The target is protein GrpE from Candidatus Nomurabacteria.

Target sequence: MDENWRKGVEYIYSQMNTVFEEYGVKAVGEVGESFDPVIHQPVEMVPTDKKEEDHKVSSVVQKGYKLGERVLRPARVNLYEYKDGDK

Starting binder: QLEKFYKEFLSSKSFKKSNASRYSKFRYVVRKLKKNGDGGLEFLVDLKDIFENDEKIESPDDLFEKIEDEISRNVKDPELRKLLLAYFFLVLIQ

Structure prediction before any mutation:
């Protein structure tokens, strides 16, 4: 019973993903994406010494989803902030 | 407790008239939520998070409480609420 119910959870999750794909619901929010205020909601800034990482997604706290151009929910993300002393 | 309730619901005339398999019932509910407007899809997105973070769930009863809370908050049609809850109950108890 206890471990079998987790298999049921995995099944539900898989079926939800199949339905989302069928309806065209796409996940947003991947590590390395440039910040986009339409699809990202920043949670925390993380320092980086690499200028090329400035304002890129360092981690995804909560995935977002969109349907075509309509954002159903923005992704909650942490962003890099370049902090090499001179900012 | 929940098992007894859903056994009675599943044997009701309303549920039997759907005649769909339990998987087909979920697709049917999703279709109805989409037709009822954008809030339905947003609800499904939030509901999916519960299943993505199942590691933090201590028991099946805890999982059902989270599912029921989300459904109550977002789904207004009582028949759709019952169908969705019955679907999750069936899958989880196998």
């Amino acid at each position: 019973m206890d471990e079998n119910w987790r298999k049921g959870v995995e099944y539900i999750y898989s079926q939800m993903n199949t339905v989302f794909e069928e309806y065209g619901v796409k996940a947003v929010g991947e590590v390395g994406e440039s910040f986009d205020p339409v699809i990202h909601q920043p949670v925390e800034m993380v320092p980086t010494d690499k200028k090329e990482e400035d304002h890129k997604v360092s981690s995804v706290v909560q995935k977002g989803y969109k349907l075509g151009e309509r954002v159903l929910r923005p992704a909650r993300v942490n962003l890099y902030e370049y902090k090499d002393g001179d900012k | 407790q929940l098992e007894k309730f859903y056994k009675e619901f599943l044997s009701s005339k309303s549920f039997k008239k759907s005649n769909a398999s339990r998987y087909s019932k979920f697709r049917y509910v999703v279709r109805k939520l989409k037709k009822n407007g954008d809030g339905g899809l947003e609800f499904l997105v939030d509901l999916k998070d519960i299943f993505e973070n199942d590691e933090k769930i201590e028991s099946p009863d805890d999982l059902f409480e989270k599912i029921e809370d989300e459904i109550s908050r977002n789904v207004k049609d009582p028949e759709l609420r019952k169908l969705l809850l019955a679907y999750f109950f069936l899958v989880l108890i196998q």

All structures and binding outcomes here are computer predictions, not measurements.

## Variant 1

How does the binder fare with Asn19Lys + Lys34Ile + Val91Asn? Its Asn19 has no stable target contact, Lys34 rests on target Tyr23, and Val91 meets target Gly8, Tyr11 and Ile12.

Prediction: The set is advantageous and becomes the incumbent, the best design so far. Lys19 grazes target Tyr11, while Asn91 keeps Tyr11 and Ile12. Ile34 still meets target Tyr23 and may suit the ring better than a charged residue, though no mutation is isolated.

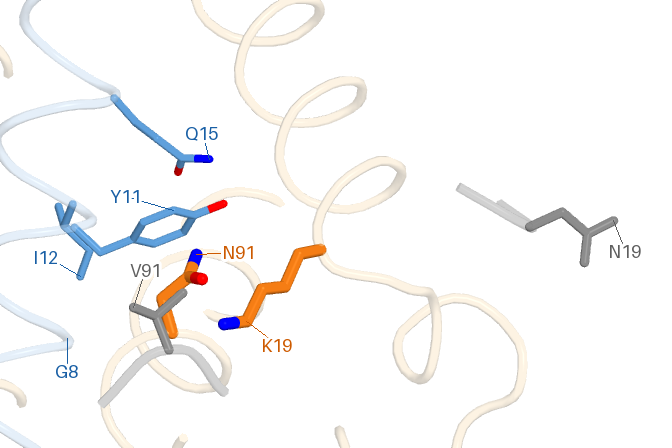
Val91Asn and Asn19Lys near target Gly8, Tyr11, Ile12 and Gln15, with old side chains gray, new ones orange and target residues blue. Dashes in these pictures mark polar contacts in a single prediction; a bond that most other predictions lack is treated as absent in the text.

## Variant 2

What follows from Asp38Phe + Tyr87Phe + Gln94Met? Loop residue Asp38 lacks a steady contact, Tyr87 touches target Ile12 and hydrogen-bonds to Gln15, and Gln94 brushes target Asn4.

Prediction: This is severely damaging, leaving no reliable model of the complex. Phenylalanine cannot make Tyr87's hydrogen bond, but the cause could lie elsewhere.

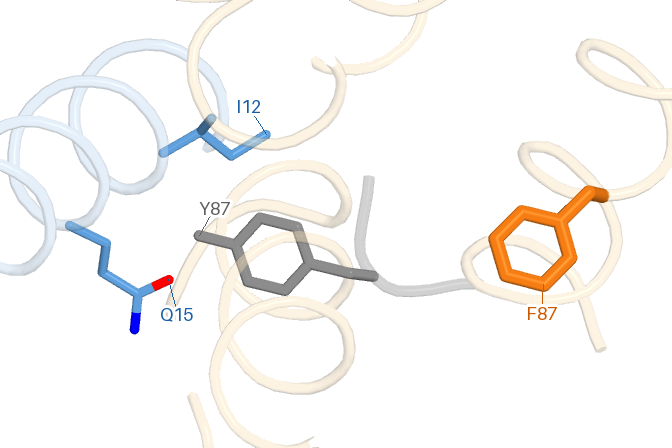
Tyr87Phe, overlaid on the earlier pose, with target Ile12 and Gln15.

## Variant 3

What about Arg31Met + Glu42Ile + Pro60Asp? Arg31 lies against target Tyr23, Glu42 pairs with target Arg70 and touches Leu72, and Pro60 rests on target Trp5.

Prediction: Heavy damage results, and the binder's placement is uncertain. A charged aspartate may be a poor partner for the tryptophan ring.

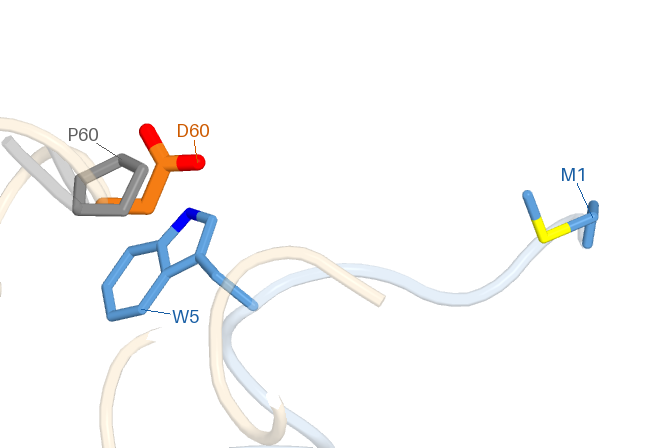
Pro60Asp with target Met1 and Trp5.

## Variant 4

How does Asp38Phe + Glu42Pro + Ser59Asp compare? Asp38 has no lasting partner, Glu42 in helix 3 meets target Arg70 and Leu72, and Ser59 skims target Trp5.

Prediction: The combination is strongly damaging, with no dependable pose. Proline may disturb the helix, and Asp38Phe, shared with variant 2, is also suspect.

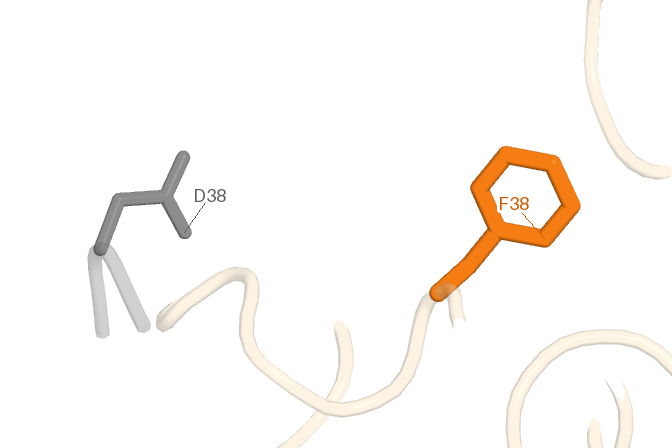
Asp38Phe, overlaid on the earlier pose, with no target residue close enough to draw.

## Variant 5

What does Phe26His + Glu55Asp + Ile57Leu do? Phe26 in helix 2 covers target Met16 and Val19. Glu55 grazes target Arg6, to which Ile57 makes a backbone hydrogen bond.

Prediction: It is very damaging and yields no trustworthy pose. Polar histidine plausibly suits the greasy Met16 and Val19 patch less well than phenylalanine.

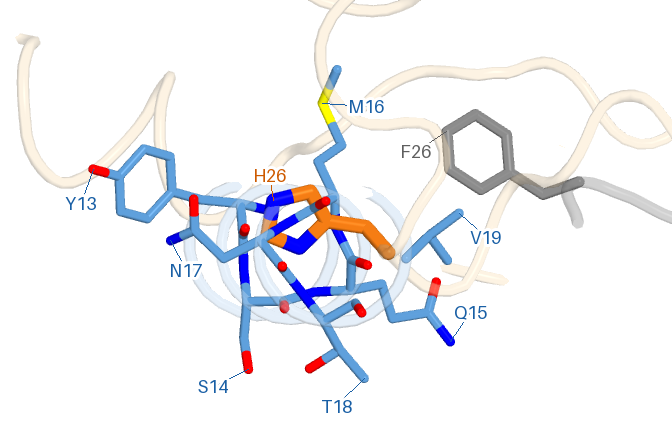
Phe26His, overlaid on the earlier pose, with target Tyr13 through Val19.

## Variant 6

And Lys19Phe + Ser59Ile + Pro60Tyr? Lys19 brushes target Tyr11, Ser59 skims target Trp5, and Pro60 sits against that tryptophan.

Prediction: These mutations are damaging. Phe19 finds no steady partner, and Ile59 and Tyr60 only reproduce the old contacts. Proline may help shape the start of helix 4, which would also fit variant 3.

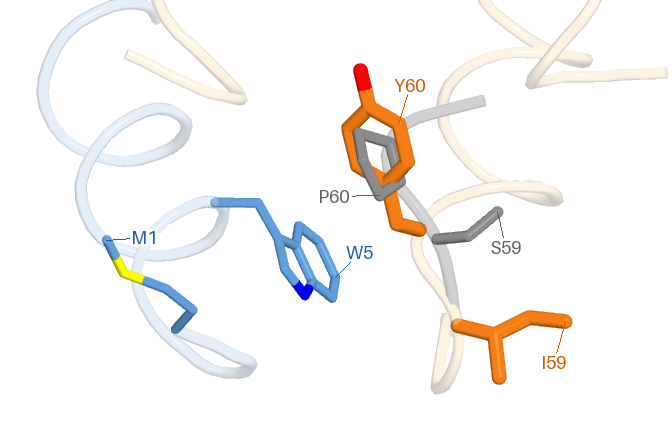
Pro60Tyr and Ser59Ile with target Met1 and Trp5.

## Variant 7

Where does Arg27Ala + Lys48Arg + Glu55Tyr lead? Arg27 forms a salt bridge with target Glu22, and Glu55 grazes target Arg6. Lys48 lies among target Tyr13, Met16 and Phe20, hydrogen-bonding to Asn17 and Tyr65.

Prediction: The change is damaging, and the pose is unresolved. Arginine's broad charged tip may fit poorly in the largely nonpolar site around position 48.

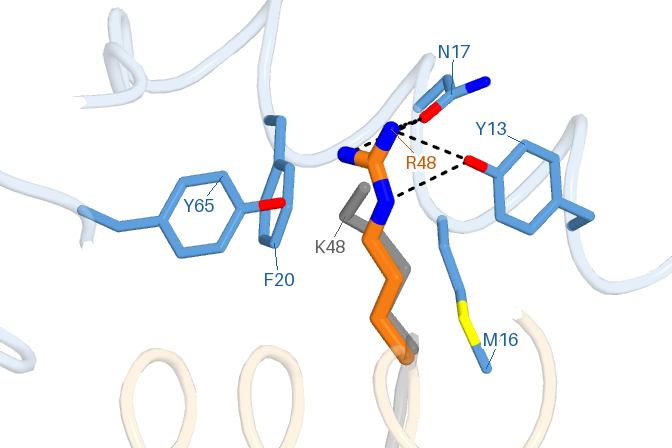
Lys48Arg with target Tyr13, Met16, Asn17, Phe20 and Tyr65.

## Variant 8

What comes of Glu42Lys + Glu55His + Leu92Ile? Glu42 pairs with target Arg70 and touches Leu72, Glu55 brushes target Arg6, and Leu92 meets target Ile12.

Prediction: The set is tolerated but not kept. Lys42 loses the salt bridge, His55 still brushes Arg6, and Ile92 adds target Trp5 and Val9. Either that bridge matters little or the extra packing offsets its loss.

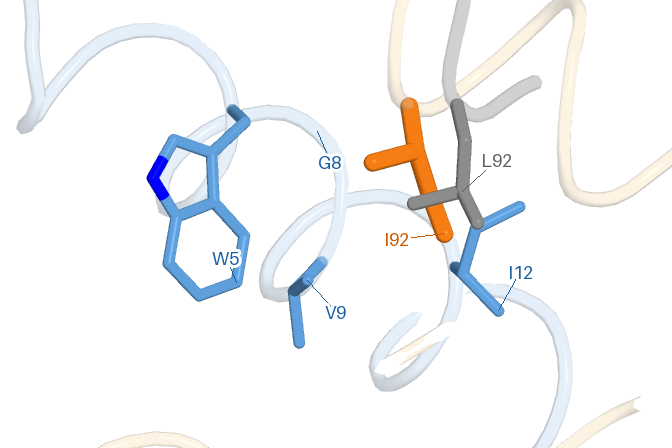
Leu92Ile with target Trp5, Gly8, Val9 and Ile12.

## Variant 9

What is the effect of Val45Ile alone? Val45 in helix 3 faces target Phe20, Tyr65, Leu72 and Arg73.

Prediction: The mutation is advantageous, giving a new incumbent. Isoleucine keeps the same partners, so its extra carbon probably fills this mostly hydrophobic pocket more snugly.

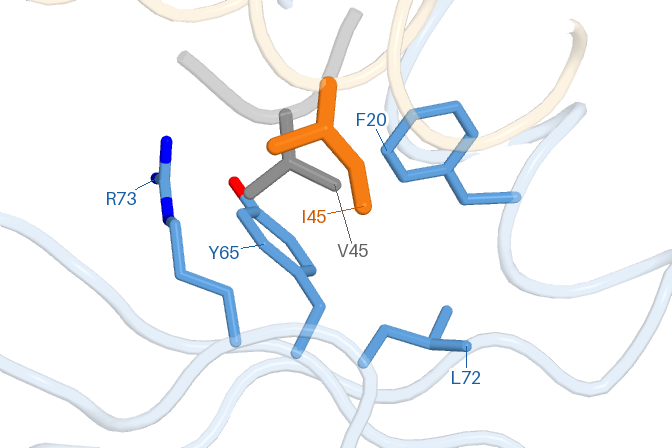
Val45Ile with target Phe20, Tyr65, Leu72 and Arg73.

## Variant 10

How does Asp54Ala + Ile57Phe fare? Both residues make backbone hydrogen bonds to target Arg6. Asp54 also forms a salt bridge with it and touches target Val9.

Prediction: The pair is advantageous and is carried forward. The backbone bonds and Val9 contact survive, while the salt bridge goes. Alanine favors helices and may suit a nonpolar neighbor, but the contacts do not explain the gain.

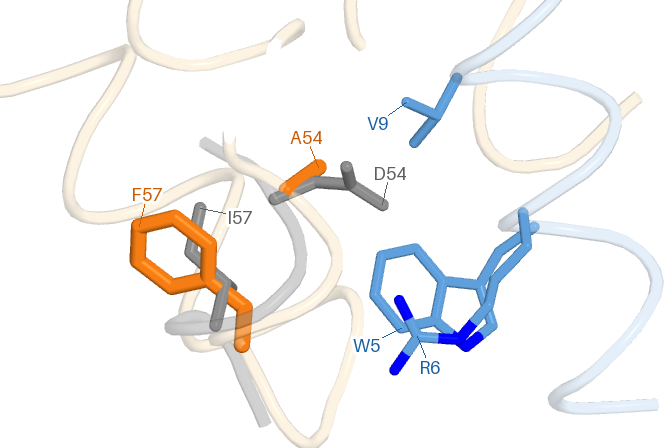
Asp54Ala and Ile57Phe with target Trp5, Arg6 and Val9.

## Variant 11

What happens with Phe51Leu alone? Phe51 in helix 3 presses against target Val9, Ile12 and Met16.

Prediction: Here the mutation is damaging. Leu51 trades target Met16 for Tyr13, and binder Ile45 and Asp46 lose target Arg73. In this setting, the smaller side chain may shift how the helix sits.

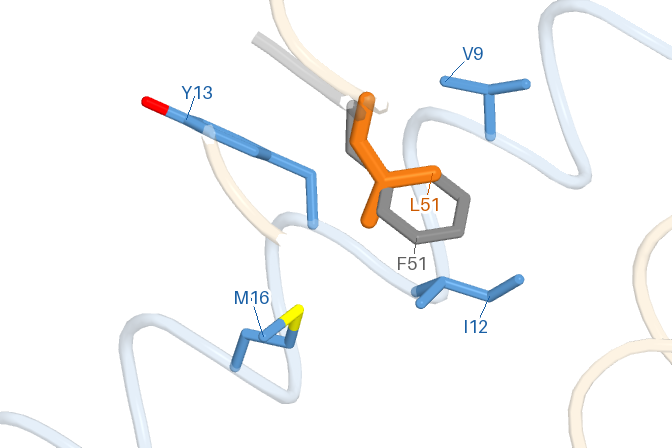
Phe51Leu with target Val9, Ile12, Tyr13 and Met16.

## Variant 12

What about Glu55Asp + Asn91Gln? Glu55 skims target Arg6, and Asn91 in helix 5 lies against target Tyr11 and Ile12.

Prediction: Together they are damaging. Asp55 still skims Arg6, but Gln91 and binder Lys19 both lose target Tyr11. The longer amide may fit less well there.

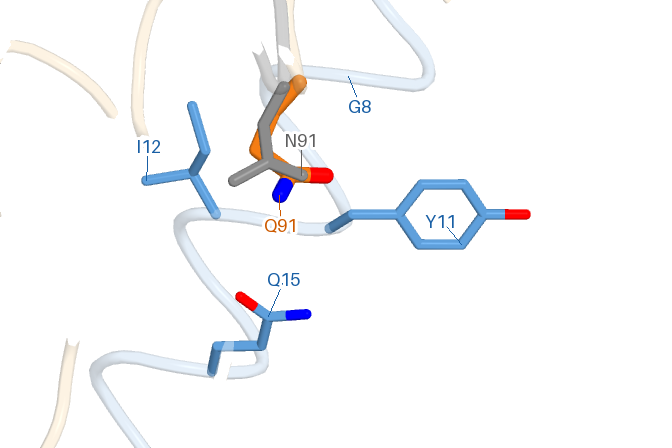
Asn91Gln with target Gly8, Tyr11, Ile12 and Gln15.

## Variant 13

How does Tyr23Asp compare? The binder's Tyr23, in helix 2, rests on target Gln15 and Val19.

Prediction: It is tolerated, and the incumbent stays. Asp23 hydrogen-bonds to target Tyr11, while binder Arg27 replaces Tyr87 in bonding to target Gln15. These exchanges seem to balance.

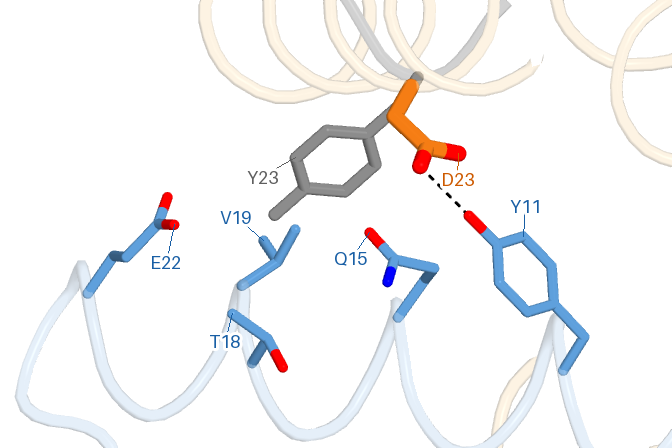
Tyr23Asp with target Tyr11, Gln15, Thr18, Val19 and Glu22.

## Variant 14

What does Lys35Leu + Lys48Met + Phe51Leu bring? Lys35 has no stable contact, and Phe51 meets target Val9, Ile12 and Met16. Lys48 hydrogen-bonds to target Tyr13, Asn17 and Tyr65 and touches Met16 and Phe20, but lies near the like-charged target Lys63.

Prediction: The trio is advantageous and becomes the incumbent. Leu35 reaches target Tyr23, and Leu51 again swaps Met16 for Tyr13. Met48 gives up the hydrogen bonds but keeps the packing, without the charge repulsion. Since Phe51Leu alone is damaging, its companions probably outweigh or accommodate it.

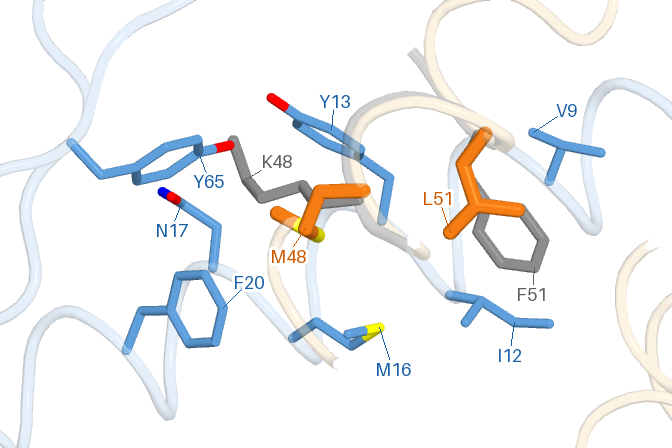
Lys48Met and Phe51Leu with target Val9, Ile12, Tyr13, Met16, Asn17, Phe20 and Tyr65.

## Variant 15

What follows from Arg27Gln + Leu41Ile + Tyr87Phe? Arg27 touches target Val19 and pairs with Glu22, Leu41 meets target Phe20, Val25 and Leu72, and Tyr87 hydrogen-bonds to target Gln15.

Prediction: All three together are tolerated, though not adopted. Ile41 loses Phe20, and Phe87 moves onto target Tyr11 and Ile12. Gln27 now bonds to Gln15 and binder Arg31 takes over Glu22, which may compensate. Tyr87Phe thus seems unlikely to explain variant 2 by itself.

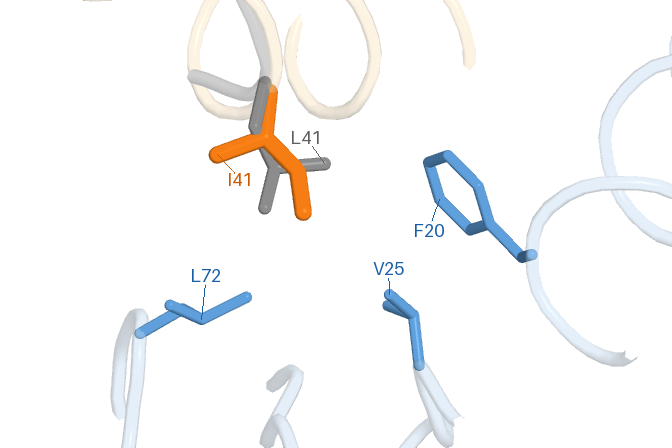
Leu41Ile with target Phe20, Val25 and Leu72.

## Variant 16

How does Tyr23Asp fare in the current incumbent, where binder Tyr23 touches only target Gln15?

Prediction: Once more it is tolerated and not retained. Asp23 bonds to target Tyr11, and binder Arg27 trades target Glu22 for Gln15. This position apparently accepts either ring packing or a polar contact.

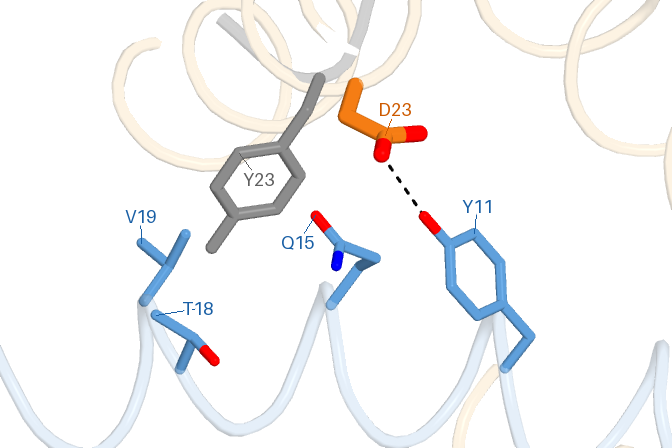
Tyr23Asp with target Tyr11, Gln15, Thr18 and Val19.

## Variant 17

What comes of Arg27Ile + Leu41Met + Glu55Leu? Arg27 meets target Val19 and Glu22, Leu41 sits against target Phe20, Val25 and Leu72, and Glu55 grazes target Arg6.

Prediction: The set is damaging. Met41 keeps its partners, and Leu55 gains target Val9 and Glu10. Ile27 retains only Val19, with binder Arg31 picking up Glu22. Binder Glu52 loses its hydrogen bond to target Tyr13, as it does harmlessly in variant 8, so the cause is unclear.

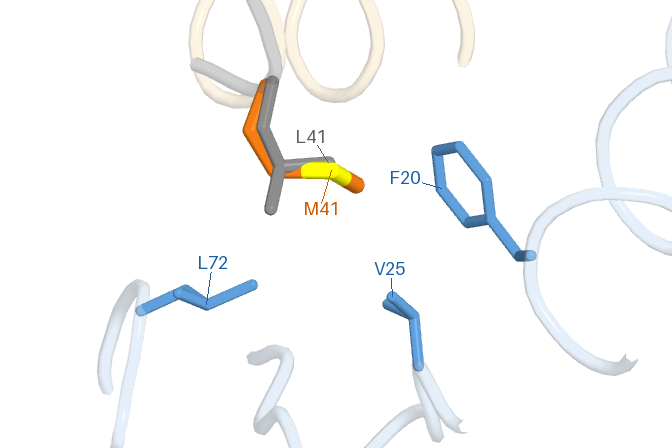
Leu41Met with target Phe20, Val25 and Leu72.

## What this target wants

The best design is variant 14, which also carries the mutations of variants 1, 9 and 10. It is predicted to bind far better than the starting binder, with a confidently modelled interface.

Final binder: QLEKFYKEFLSSKSFKKSKASRYSKFRYVVRKLILNGDGGLEFLIDLMDILENAEKFESPDDLFEKIEDEISRNVKDPELRKLLLAYFFLNLIQ

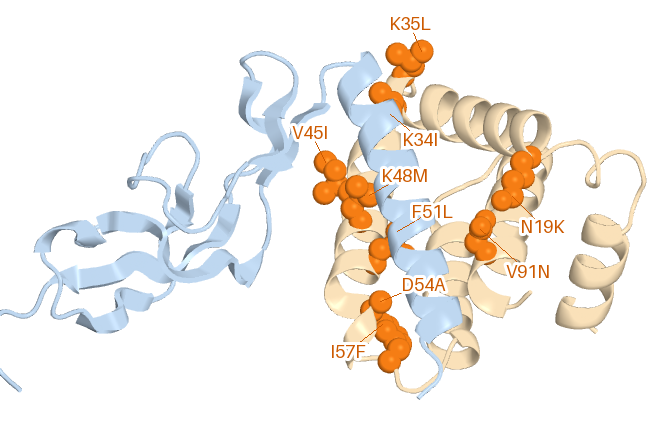
The final complex, with the target pale blue, the binder pale orange and the changed side chains as orange spheres.

The predictions favor nonpolar cover along the target's helical face. Binder Phe26, Val30, Ile34 and Leu35 span target Met16, Val19 and Tyr23. Leu41, Leu44, Ile45 and Met48 surround target Phe20, with isoleucine preferred to valine at 45. Leu51, Phe88 and Leu92 gather around target Ile12, and Pro60 and Leu63 meet target Trp5. Leucine at 51 is supported only alongside Leu35 and Met48.

Polar residues suit the margins: binder Arg27 by target Glu22, Asp49 by Gln62 and Arg73, Glu52 by Tyr13 and Lys63, Tyr87 by Gln15, and the compact Asn91 by Tyr11. Some are replaceable, especially when a neighbor can take over the contact.

The predictions argue for caution with phenylalanine at 38, histidine at 26, proline at 42, arginine at 48, glutamine at 91 and replacements for Pro60, although each is tested only alongside other mutations.